The target is a lipocalin from Rhipicephalinae ticks.

Target sequence: MSLQTFILVLGIFIRVNEAANPNILEALNTTERIYVYSTSQSIANNSCAYYRYYNISCPHYYCFYNVRYYSLDETGQKKKGQWHYGELQDPCRRANYTNNACLLRMDTSNFSVTQKVDEPERRVLMSWNKQAGCGVFVRLDRDKKVGCEVHVRHSTLKKNDSIYCDDDFKKYCEDDTRILQYTANCT

Starting binder sequence: MDAEKLIEEILSIAKELSKYLDKDEVKEIVILLFAALTEDEDDEEEVEKAFQELMKRFEEMMQ

Modelled complex:
Amino acid sequence: MSLQTFILVLGIFIRVNEAANPNILEALNTTERIYVYSTSQSIANNSCAYYRYYNISCPHYYCFYNVRYYSLDETGQKKKGQWHYGELQDPCRRANYTNNACLLRMDTSNFSVTQKVDEPERRVLMSWNKQAGCGVFVRLDRDKKVGCEVHVRHSTLKKNDSIYCDDDFKKYCEDDTRILQYTANCT
Amino acid sequence: MDAEKLIEEILSIAKELSKYLDKDEVKEIVILLFAALTEDEDDEEEVEKAFQELMKRFEEMMQ
């Protein structure tokens, strides 16, 4: 093996390691509330949206989980919690994102054992900051980016920071405007 | 919600299913049953408390 060939192989290996995917299972591995702290798409200002993760099961290529989602309605009153069925797809197949980022699917339809789910929402975890307890998701509709979200663990919010995952948001969400969904009154 | 009654009913089903399915398969069904039976529950803390108790008893049963 020539020196040039060795350098090329090492360079390829380093690039793969530098593009290490965020661990979606680690990001979701908590019993505390996870707040949708900010979005680039308006659903409402100050929705106080959050979810709790209950279980993950990975029988084959897929991991499934159950979440209960909470938010405020348009009048600022807390909506009844809604069960959502989540899927973590083993292969991450978006050409514009890291090869190993997994899809987080959060179903916005009413959960029912007798009803079919229409078109599920899809999210790709682009970054996870374990120390900060926050991550950046890109929302997709049929392979097209339609928004970005910052999800933050409840315990991180108690640290009285006002900006979470800002550098990662700028990196993966580009010029998207950040709309806060969380305030101190959400708790 | 009568959390004790709900938990007992789910665990009765889980015990019967465990004759045919492995623990991970039964666990998935248990959680789906819990979600269905608590769909209309307004109290987040009661749902959390009931879920933690359900899972505690499920793990004890499946040892």

All structures and binding outcomes here are computed predictions, with no affinity measurements behind them.

## Variant 1: L32F+E44I+F51L

L32F+E44I+F51L underperforms the starting sequence in silico. In the starting complex, binder Glu44 forms salt bridges with target Arg33, Arg52 and Lys78 and a hydrogen bond with Tyr50, none of which an isoleucine side chain can make. Binder Phe51 rests against target Tyr54, while binder Leu32 only grazes the surface. The variant has no reliable bound structure, and the lost charge is a plausible cause, though it is not tested alone.

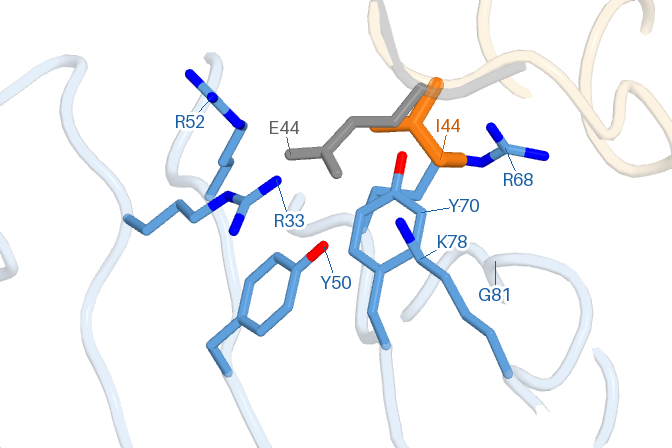
E44I overlaid on the starting pose near target Arg33, Tyr50, Arg52 and Lys78, with the old side chain gray, the new one orange and target residues blue. Throughout, dashed lines are the polar contacts of just the one model drawn; some don't hold up in repeat predictions, and the text doesn't count them.

## Variant 2: K27H

K27H outperforms the starting sequence in silico and becomes the parent sequence, on which further substitutions are made. Lysine and histidine at this position in binder helix 2 both just brush target Asn55, so the contacts do not explain the gain.

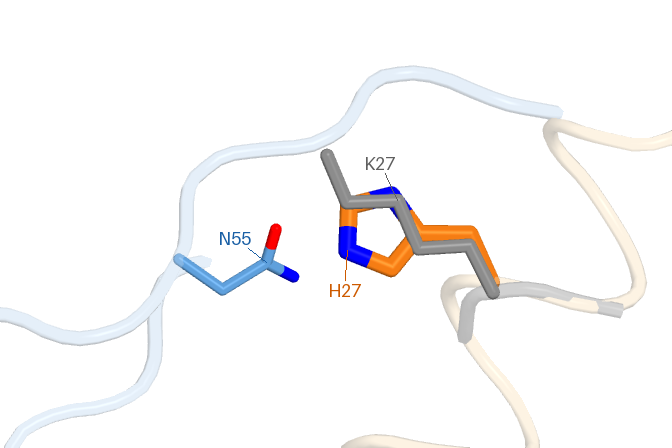
K27H beside target Asn55.

## Variant 3: I31E

With I31E, the binder underperforms the parent sequence in silico. Ile31, in binder helix 2, lies against the target's strand residues Asn55 and Asn66. Glutamate still touches Asn55 and hydrogen-bonds to Asn66, while binder His27 and Glu28 gain hydrogen bonds to target Asn55 and Tyr85, respectively. The cost of partly burying a charge against neutral side chains may outweigh these bonds. Ile31 stays.

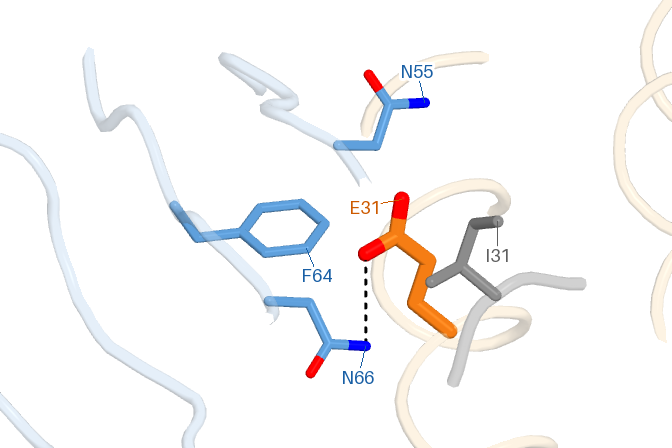
I31E with target Asn55, Phe64 and Asn66.

## Variant 4: A35M

A35M outperforms the parent sequence in silico and is carried forward. Ala35, in binder helix 2, touches target Trp83 and makes a backbone hydrogen bond to it. Methionine preserves both interactions and also reaches target Asn66 and Phe111, suggesting that its long, flexible side chain fills space that alanine leaves empty. Binder Val47 meanwhile trades contact with target Arg68 for Tyr54.

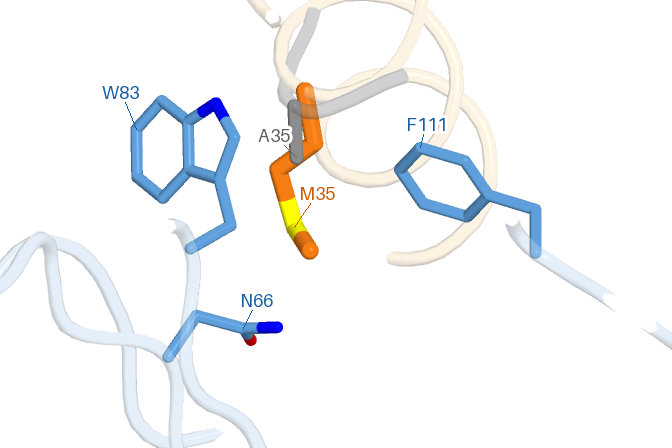
A35M among target Asn66, Trp83 and Phe111.

## Variant 5: E44K

E44K underperforms the parent sequence by a wide margin in silico. It puts a positive charge on binder helix 3 where glutamate pairs with target Arg33, Arg52 and Lys78, and the binder can no longer be placed with confidence. Repulsion probably replaces attraction at this basic patch, and Glu44 is retained.

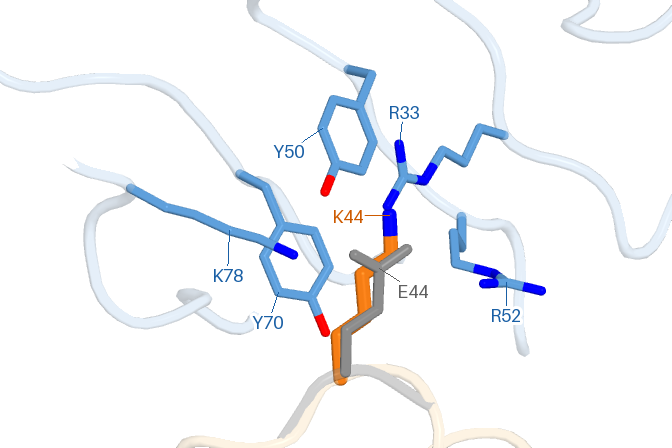
E44K overlaid on the parent pose, with target Arg33, Tyr50, Arg52, Tyr70 and Lys78.

## Variant 6: T38V+D40E+E44W

In silico, T38V+D40E+E44W greatly underperforms the parent sequence. In the parent, binder Thr38 hydrogen-bonds to target Trp83 and, through its backbone, to Arg68, while binder loop residue Asp40 pairs with target Lys80. Valine lacks threonine's hydroxyl, glutamate lengthens the loop's acidic side chain, and tryptophan removes the charge at 44. That last change is a likely contributor, but there is no dependable complex to inspect and the effects cannot be separated.

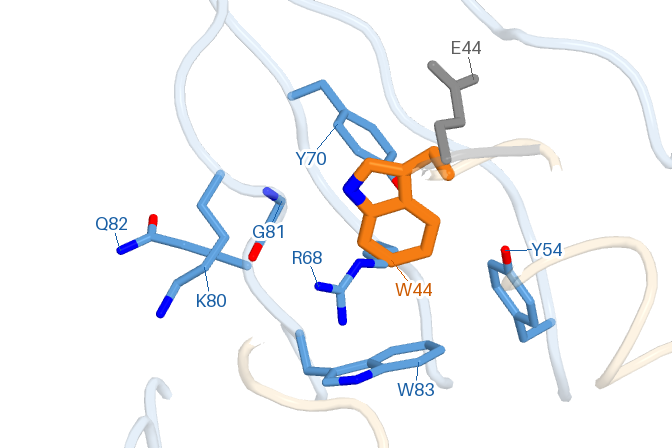
E44W overlaid on the parent pose, with target residues including Arg68, Tyr70, Lys80 and Trp83.

## Variant 7: E41A+V47A+F51R

E41A+V47A+F51R underperforms the parent sequence heavily in silico, and its placement on the target is uncertain. On the parent's helix 3, Val47 lies against target Tyr54 and Trp83, and Phe51 against Tyr54. Shrinking one and charging the other plausibly spoils this nonpolar packing. Binder Glu41 bonds to target Arg68 through its backbone, which alanine could in principle still do.

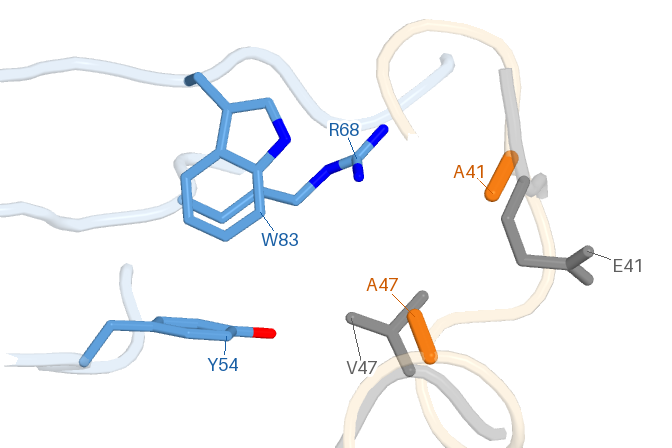
E41A and V47A near target Tyr54, Arg68 and Trp83.

## Variant 8: T38V+F51T

The pair T38V+F51T markedly underperforms the parent sequence in silico. Valine's side chain cannot hydrogen-bond to target Trp83 as threonine's can, and threonine at binder position 51 offers target Tyr54 much less surface than a phenyl ring. Either loss could matter, and no trustworthy pose emerges to distinguish them.

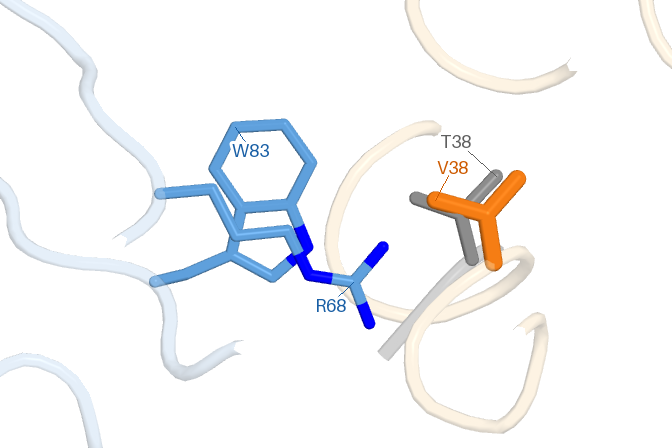
T38V beside target Arg68 and Trp83.

## Variant 9: M35Y+V47F+Q52Y

M35Y+V47F+Q52Y substantially underperforms the parent sequence in silico, yielding no convincing complex. Binder Met35 and Val47 already fit against target Trp83 and its neighbors, so rigid aromatic replacements may crowd the interface. Binder Gln52 has no consistent target contact in the parent, making it a less obvious suspect.

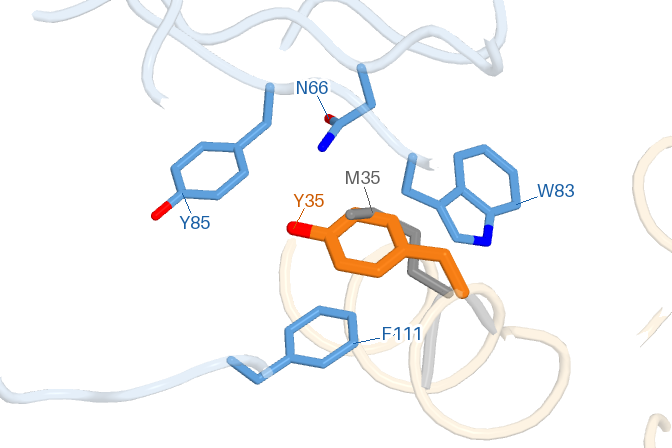
M35Y overlaid on the parent pose, with target Asn66, Trp83, Tyr85 and Phe111.

## Variant 10: I31Q+E48F

I31Q+E48F outperforms the parent sequence by a wide margin in silico, and both substitutions are kept. On binder helix 3, Phe48 gives up glutamate's salt bridge with target Arg52 but lies against Thr31, Arg52 and Tyr54, with a backbone hydrogen bond to Tyr54. Binder Gln31 loses isoleucine's packing with target Asn66 and hydrogen-bonds to Asn55, which also gains a hydrogen bond from binder His27 and contact with binder Phe51.

The ring may cover the strand surface better, while a neutral amide may suit the asparagines better than the charge of I31E does. Neither substitution is tested alone, so the credit cannot be divided.

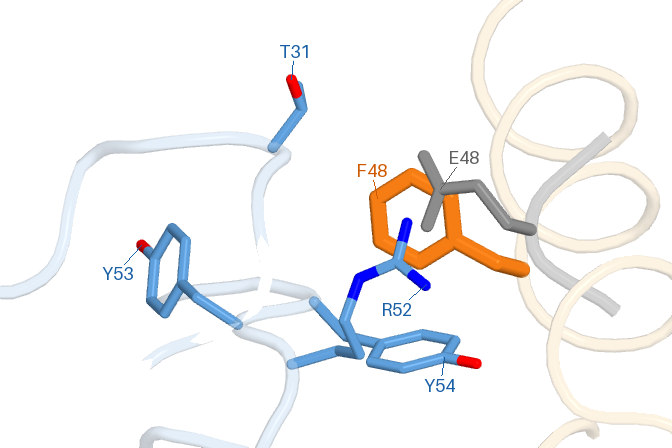
E48F with target Thr31, Arg52, Tyr53 and Tyr54.

## Variant 11: T38I+E44K

With T38I+E44K, the binder severely underperforms the new parent sequence in silico and has no well-defined pose. Isoleucine removes the hydroxyl near target Trp83, and lysine again reverses the charge facing target Arg33, Arg52 and Lys78. Given variant 5, the reversal could be enough to account for the result.

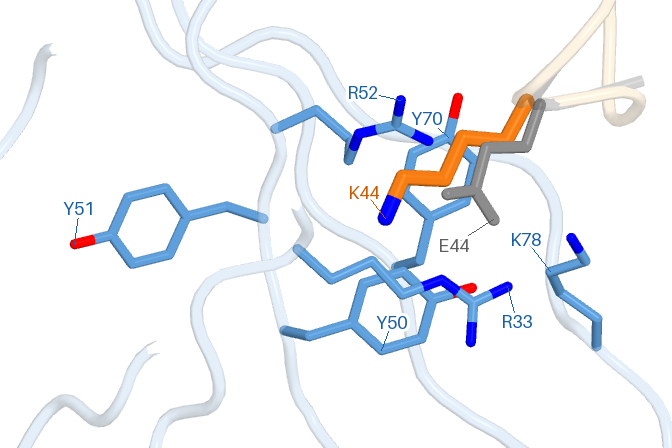
E44K overlaid on the parent pose near target Arg33, Tyr50, Arg52 and Lys78.

## Variant 12: D24E+H27K+E28M

D24E+H27K+E28M outperforms the parent sequence in silico and replaces it. All three positions lie in binder helix 2. Glu24 keeps aspartate's contact with target Pro59 and reaches far enough to hydrogen-bond to the backbone of Cys58. Binder Met28 gives up glutamate's hydrogen bonds to target Ser57 and Tyr85 and nestles against Pro59, Tyr62 and Phe64, a largely nonpolar surface that should suit it.

Binder position 27 returns to lysine, still touching target Ser57 but losing the hydrogen bond to Asn55. Binder Glu25 now meets target Pro59, and binder Gln31 bonds to the backbone of target Asn55. A closer fit around this target loop may explain the combined gain.

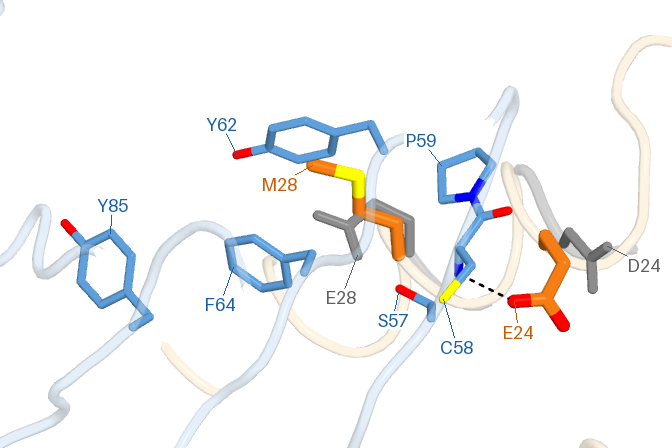
E28M and D24E with target Ser57, Cys58, Pro59, Tyr62, Phe64 and Tyr85.

## Variant 13: T38F

T38F roughly matches the parent sequence in silico and is not adopted. Phenylalanine loses threonine's hydrogen bond to target Trp83 and only skims Arg68 and Trp83, while binder Gln31 gains packing with target Asn66. The bond thus appears dispensable in this parent, hinting that the accompanying substitutions matter more in variants 6, 8 and 11.

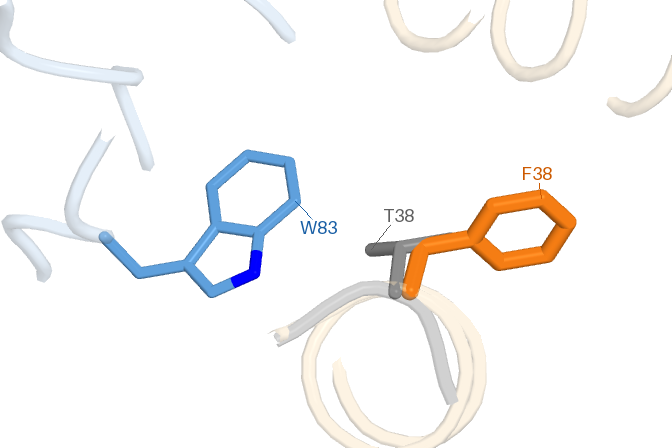
T38F beside target Trp83.

## Variant 14: K27L+E41Q

In silico, K27L+E41Q performs about level with the parent sequence, which stays in place. Leucine touches target Ser57 as lysine does, and binder Gln41 keeps the backbone hydrogen bond to target Arg68. Neither interaction requires a charged side chain, which probably explains the tolerance.

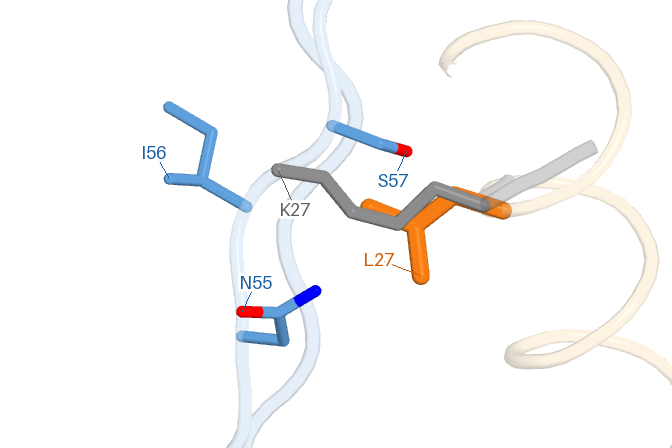
K27L alongside target Asn55, Ile56 and Ser57.

## Variant 15: Q31N+E44W

Q31N+E44W greatly underperforms the parent sequence in silico. Binder Trp44 lies against target Arg33, Arg52 and Tyr70 and still hydrogen-bonds to Tyr50, but the salt bridges are gone. The shorter binder Asn31 hardly reaches target Asn55, Ser57 and Asn66, all hydrogen-bond partners of glutamine. Binder Glu25, Met28 and Leu32 also lose contact with target Pro59, Tyr62 and Phe64, respectively. Both ends of the interface appear to suffer.

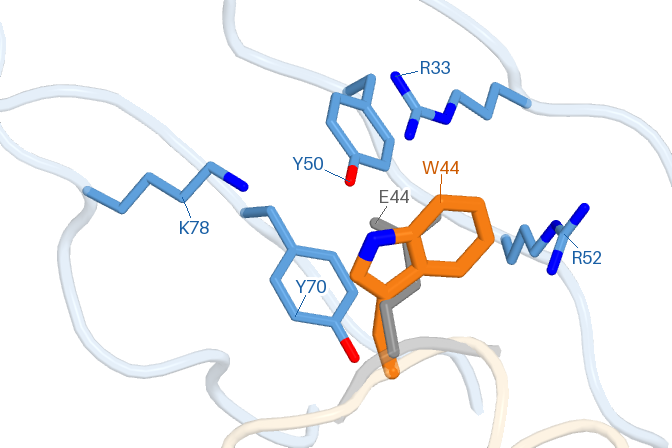
E44W among target Arg33, Tyr50, Arg52, Tyr70 and Lys78.

## Variant 16: Q31N+F48M

Q31N+F48M is about on par with the parent sequence in silico and is not carried forward. Binder Asn31 keeps a hydrogen bond only to target Asn55. Binder Met48 loses target Thr31 but preserves the contacts with Arg52 and Tyr54. Helix 2 sheds some packing with target Tyr62 and Phe64, while its Leu32 picks up target Tyr85. Since Q31N is tolerated here, E44W is the likelier cause of the drop in variant 15.

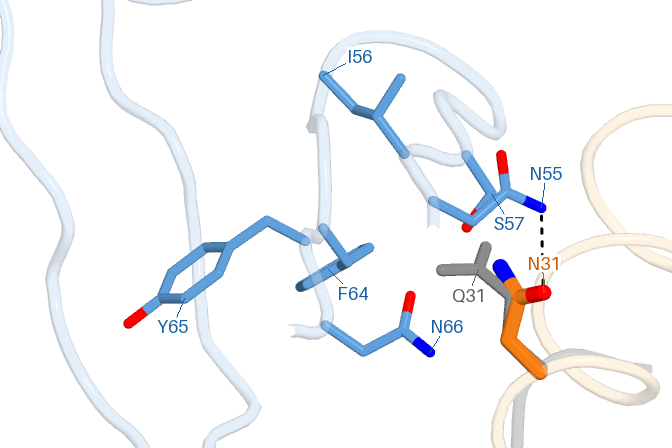
Q31N near target Asn55, Ser57, Phe64 and Asn66.

## Overall result and target preferences

The best design is variant 12, which far outperforms the start in silico and has a confidently predicted interface. Its net substitutions are D24E+E28M+I31Q+A35M+E48F.

Final binder sequence: MDAEKLIEEILSIAKELSKYLDKEEVKMIVQLLFMALTEDEDDEEEVFKAFQELMKRFEEMMQ

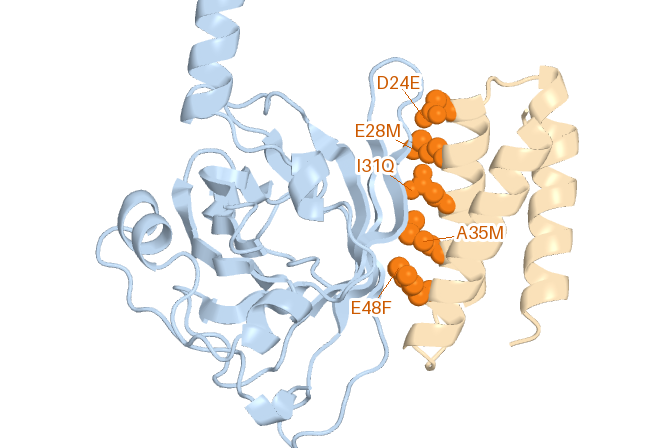
The final complex, with the target pale blue, the binder pale orange and side chains that differ from the start as orange spheres.

The predictions most consistently favor glutamate at binder position 44, facing target Arg33, Arg52 and Lys78. They also favor nonpolar side chains along the target's aromatic residues: binder Met35 at target Trp83, binder Met28 at target Tyr62 and Phe64, and binder Val47, Phe51 and either phenylalanine or methionine at 48 around target Tyr54. A neutral amide at binder position 31 suits target Asn55, and binder Glu24 reaches the backbone of target Cys58. Of these choices, only Glu44 and Met35 are supported by single substitutions, and the rest are inferred from combinations.

Binder positions 27, 38 and 41 tolerate some variation. The predictions argue against removing or reversing the charge at 44 and against glutamate at 31. More tentatively, they disfavor stripping nonpolar surface from 47 and 51 or crowding 35 and 47 with aromatic rings.